The target was an antitoxin SocA-like Panacea domain-containing protein from Phytoplasma, with the sequence: MEQKNNNDEINVFDIAKYFLNKDSSINKTKLQKLLYYSQGYFLAKYNTVLFNETIEAWIYGPVIPVIYAEILFQETMKPNTNLNFDKSATNKNLTKEQKEILEQIYDEFYGLNSKELSKKTHEEDPWKTVYDPNKSWSECVITPKILYNYFSKRK

The starting design was a 65-residue minibinder: QALSRFFQSVPSIDDAEEKKKKMVENYEERSANADDDDDELFNLPLDQFVKLLDRFFKRVLEALQ

The site centred on a helical stretch of the target bearing Y68, A69, L72 and F73, with W58, Y60 and W137 extending the nonpolar surface. The binder's three helices lay against this region, while its acidic loop between helices 2 and 3 reached a polar patch around target K28, T29, S114 and K115. All structures and binding effects described here were computed, and would need to be confirmed by experiment.

The first variant was D37Y/L52Y. Binder D37 only grazed target S114 and K115, whereas L52, in helix 3, rested against W58, Y68 and W137. Predicted binding was weaker, and no reliable pose emerged. A hydroxyl may be hard to bury in that aromatic patch, although the two mutations were not separated.

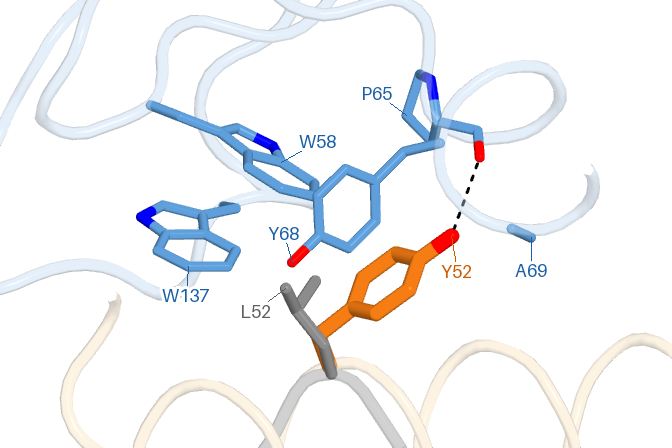
L52Y is shown near target W58, Y68 and W137, with the old side chain in gray, the new one in orange and target residues in blue. Dashes in these pictures mark polar contacts in a single prediction; the text counts only contacts that most of the models share.

R55Q changed a helix 3 arginine that formed a salt bridge with target E56 and touched S138. Predicted affinity decreased. The variant could not be placed with confidence, but a neutral glutamine cannot keep the ion pair, which is the likely explanation.

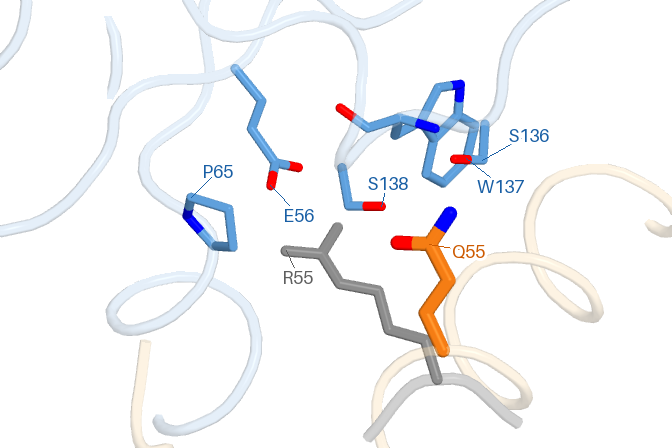
R55Q is shown with target E56, W137 and S138.

Q1E/L52E altered the binder's N-terminal residue, which had no steady contact, and the leucine lying against target W58, Y68 and W137. The calculation disfavored the pair and gave no dependable structure. Burying a carboxylate among aromatic rings probably cost more in lost hydration than it returned.

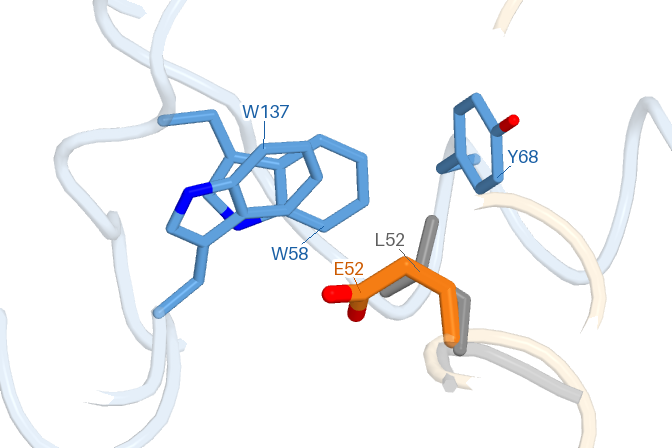
L52E is shown with target W58, Y68 and W137.

In L44K/F56L, the original loop leucine had contacted target Y60 and W137, and the helix 3 phenylalanine had contacted Y68 and A69. The modelled interaction got weaker, and its geometry was uncertain. Either the added charge or the smaller side chain could have impaired nonpolar packing.

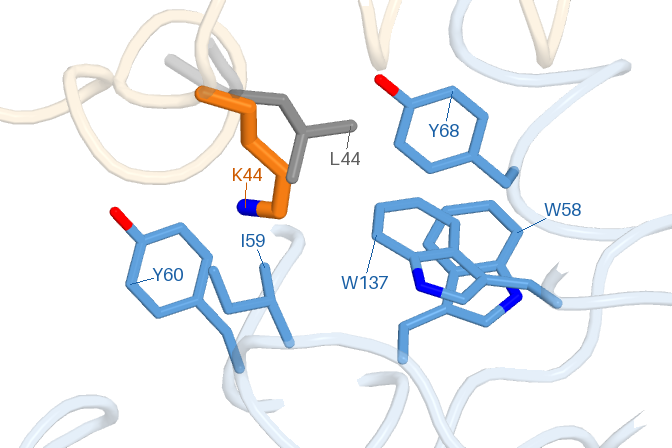
L44K, laid onto the earlier design's pose, is shown with target W58, Y60 and W137.

K19V/D38F/F42H/R55F spanned much of the interface. Binder K19 had touched target M77, the D38 backbone had hydrogen-bonded to N27, F42 had lain against K28, Y68, I71 and L72, and R55 had paired with E56. Predicted binding was much weaker, with no trustworthy pose. Given R55Q, losing the salt bridge plausibly contributed.

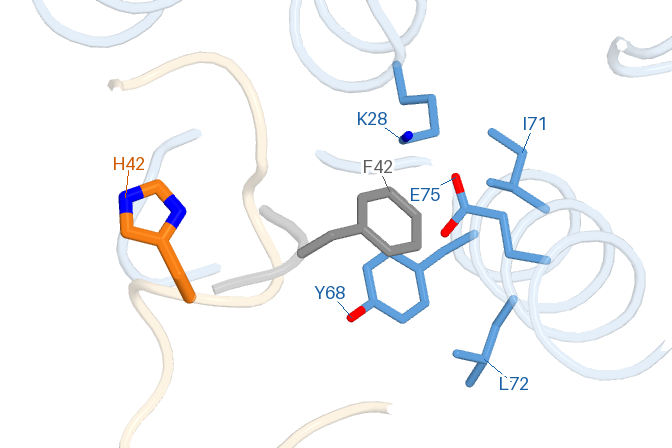
F42H, laid onto the earlier design's pose, is shown with target K28, Y68, I71 and L72.

Q48I replaced a helix 3 glutamine that leaned on target W137. Predicted affinity was essentially unchanged, and the mutation was not kept. Isoleucine maintained the contact, while binder E40 lost its hydrogen bond to target S118. Extra hydrophobicity at position 48 seemed to offer little.

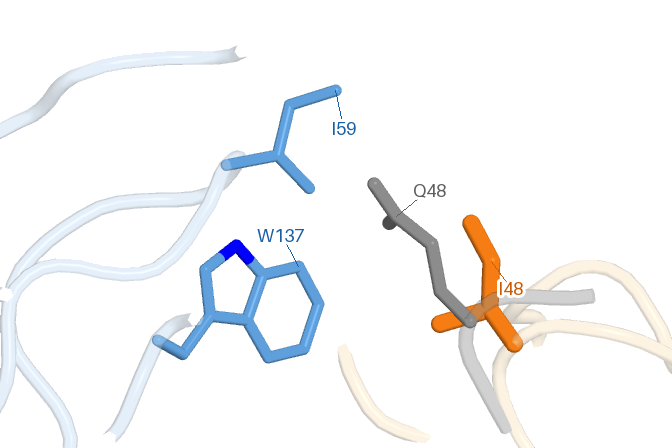
Q48I is shown with target I59 and W137.

L3M/F6R/E40K/F49Y followed. Binder L3 had brushed target S88, F6 had met F73, and F49 had met L72. Binder E40 had sat among target T29, Y60 and K115, hydrogen-bonding to S114 and S118. The set was predicted to destabilize the complex and yielded no clear pose. Placing lysine beside target K115 was one plausible cause, and putting a charge against F73 another.

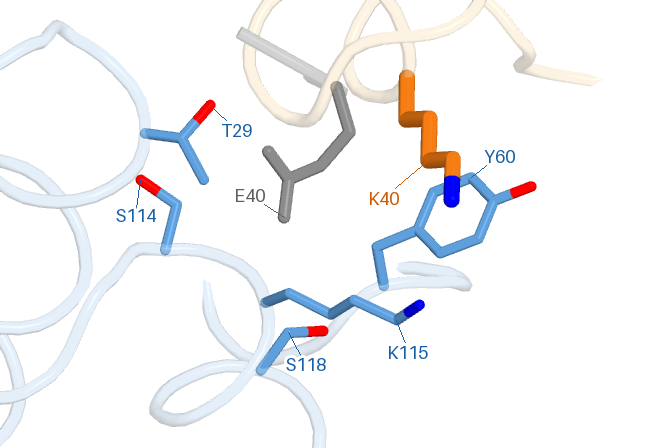
E40K is shown with target T29, S114, K115 and S118.

K19R/E40R/F42Q/R55M changed the residues that contacted, respectively, target M77, the S114 patch, the surface around Y68, and E56. The calculation strongly disfavored it, leaving the new contacts unresolved. Reversing the charge at position 40 may have compounded the loss of the R55 salt bridge.

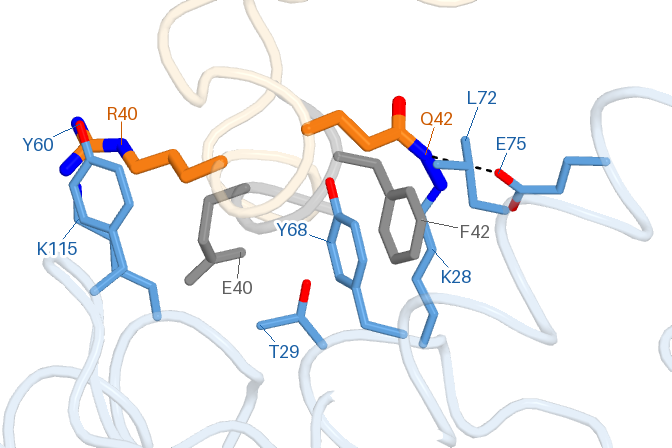
E40R and F42Q are shown with target K28, T29, Y68 and K115.

R5E reversed a charge in helix 1, where arginine had touched target F73 and formed a salt bridge with E70 while lying near K78 and K87. Predicted affinity increased, and this variant replaced the starting sequence as the best design so far. The glutamate paired with both lysines, and its backbone hydrogen-bonded to target E70 and S88. Turning repulsion from the lysines into attraction apparently outweighed having a like charge near E70.

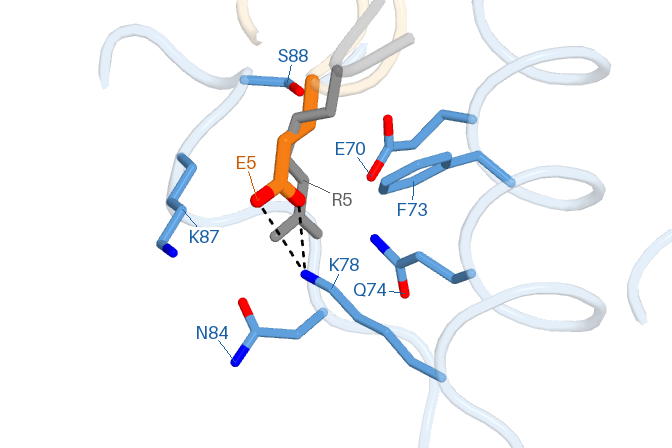
R5E is shown with target E70, K78, K87 and S88.

F42D/L52F was made on that background, in which binder F42 contacted target K28, Y68 and I71, and L52 contacted W58 and Y68. The modelled interaction got stronger, and both mutations were carried forward. D42 formed a salt bridge with target K28, despite the nearby E75, while F52 kept the leucine's partners and reached P65 and A69. Either change could have been responsible. A larger, wholly nonpolar ring may suit position 52 in a way that tyrosine and glutamate did not.

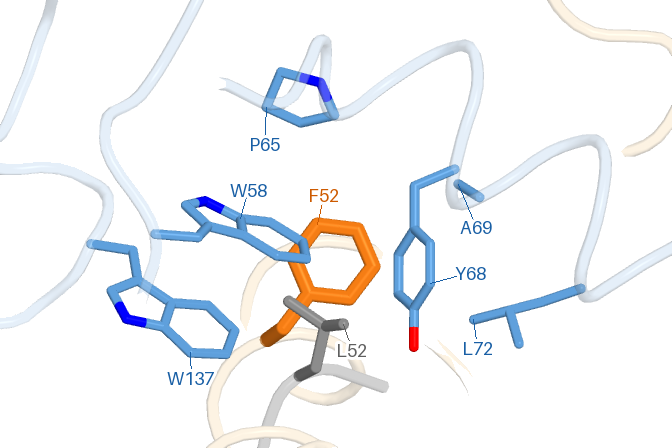
L52F is shown with target W58, P65, Y68 and A69.

Q1S shortened the N-terminal residue, then in marginal contact with target E53. It was favored by the calculation and retained. Serine itself only skimmed target E70 and S88, but the pose shifted. Binder A2 gained a backbone hydrogen bond to E70 and contacts with F73 and Q74, while E5 moved away from E70 and lost its bridge to K78. The benefit may have come from this rearrangement, as the serine's own contacts did not explain it.

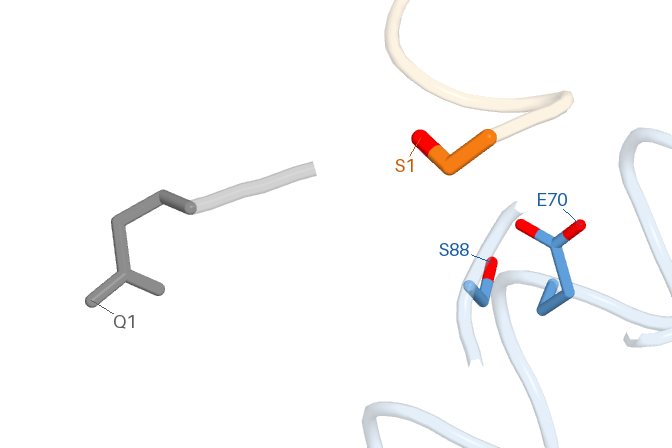
Q1S is shown with target E70 and S88, with the old binder laid onto the new pose.

In F6I/E40W, the phenylalanine had covered target F73, T76 and M77, and the glutamate had hydrogen-bonded to S114 and paired with K115. Predicted binding was weaker than for the best design so far. In a shifted pose, I6 touched target A69 and F73, W40 lay against Y60, K115 and S118, and binder A2 lost its recent contacts. Tryptophan made a backbone hydrogen bond to target T29 but did not reproduce the carboxylate's interactions, a likely contributor to the decline.

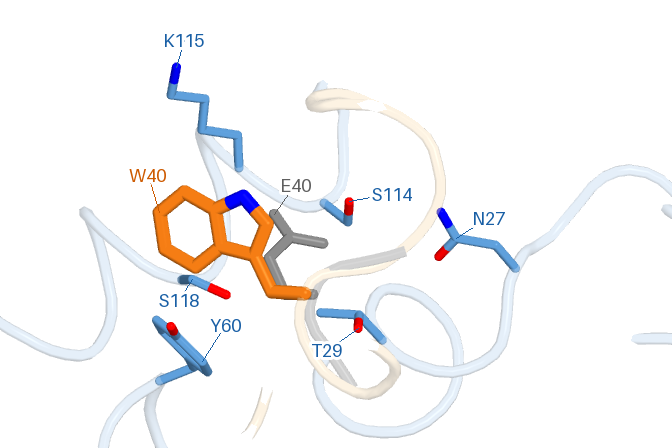
E40W is shown with target T29, Y60, S114 and K115.

F6L/N26S/Q48E/F49V involved all three helices. Binder F6 had rested on target F73, T76 and M77, N26 had lacked a steady partner, Q48 had touched W137, and F49 had touched L72. Together the mutations were predicted to stabilize the complex, and all were kept. L6 fitted against target A69 and F73 with a backbone hydrogen bond to E70, and S26 hydrogen-bonded to T76. E48 stayed on W137, whereas V49 scarcely reached Y68 and L72. The new hydrogen bonds may have offset the contacts lost at binder positions 2 and 49, but no single mutation could be credited.

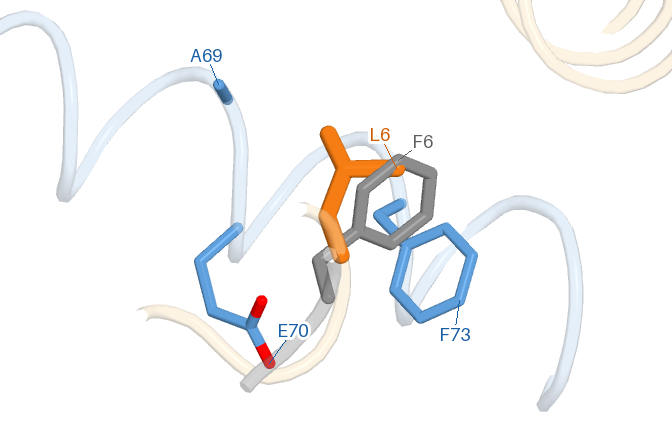
F6L is shown with target A69, E70 and F73, with the old binder laid onto the new pose.

K19R/K22I/E40K/V49T changed two helix 2 lysines that touched target M77, the glutamate bonded to S114 and K115, and the lightly engaged valine. Predicted affinity decreased sharply, and the binder could not be reliably positioned. As in earlier variants with a basic residue at position 40, repulsion from target K115 was a reasonable suspect.

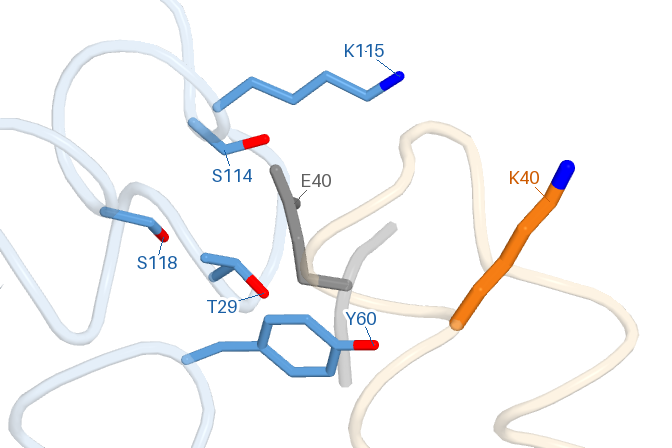
E40K, laid onto the earlier design's pose, is shown with target T29, Y60, S114 and K115.

D38A removed a loop carboxylate that by then had no consistent target contact. The modelled interaction stayed about the same, and the mutation was not adopted. The alanine backbone hydrogen-bonded to target K115, and the aspartate side chain appeared dispensable.

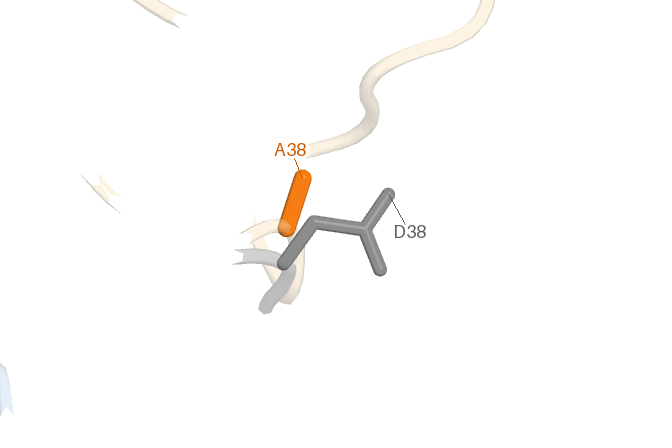
D38A is shown with no target residue close enough to be drawn.

L3N/N43H altered a leucine at the fringe of target K87 and S88 and a loop asparagine whose backbone hydrogen-bonded to Y60. The calculation showed no clear preference, so neither mutation was retained. N3 remained peripheral, and H43 rested against Y60, perhaps exchanging a hydrogen bond for packing of similar worth.

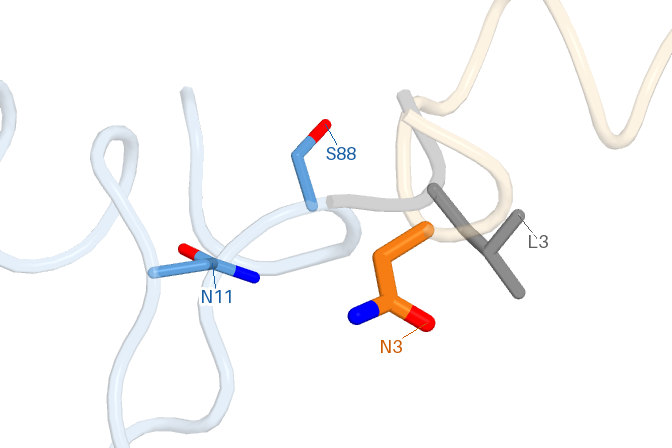
L3N is shown with target N11 and S88.

The best design overall carried Q1S/R5E/F6L/N26S/F42D/Q48E/F49V/L52F. Its predicted binding was much stronger than that of the starting design, and its interface was modelled with confidence. Its sequence was: SALSELFQSVPSIDDAEEKKKKMVESYEERSANADDDDDELDNLPLDEVVKFLDRFFKRVLEALQ

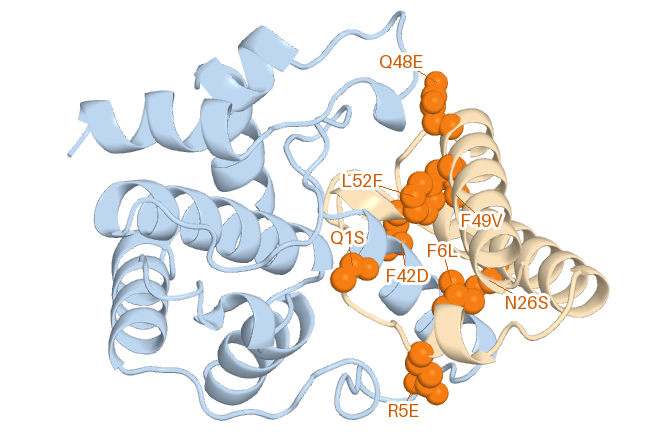
The whole final complex is shown with the target in pale blue, the binder in pale orange and the side chains that differ from the start as orange spheres.

Taken together, the predictions favored nonpolar packing bordered by complementary charges. Binder F52 and L44 covered the aromatic surface around target W58, Y68 and W137, while L6 and M23 met the region around F73. Around these, the preferred design had an acid at position 5 facing target K78 and K87, and arginine at 55 facing E56, both supported by single mutations, as was serine at the N-terminus. Glutamate at 40 beside target S114 and K115, aspartate at 42 beside K28, serine at 26 beside T76, and the nonpolar choices at 6, 44 and 52 drew their support from combined mutations. Positions 3, 38, 43 and 48 tolerated some change. The calculations disfavored variants that removed R55, put a basic or bulky aromatic residue at 40, placed a charge at 6 or 44, or introduced a polar group at 52.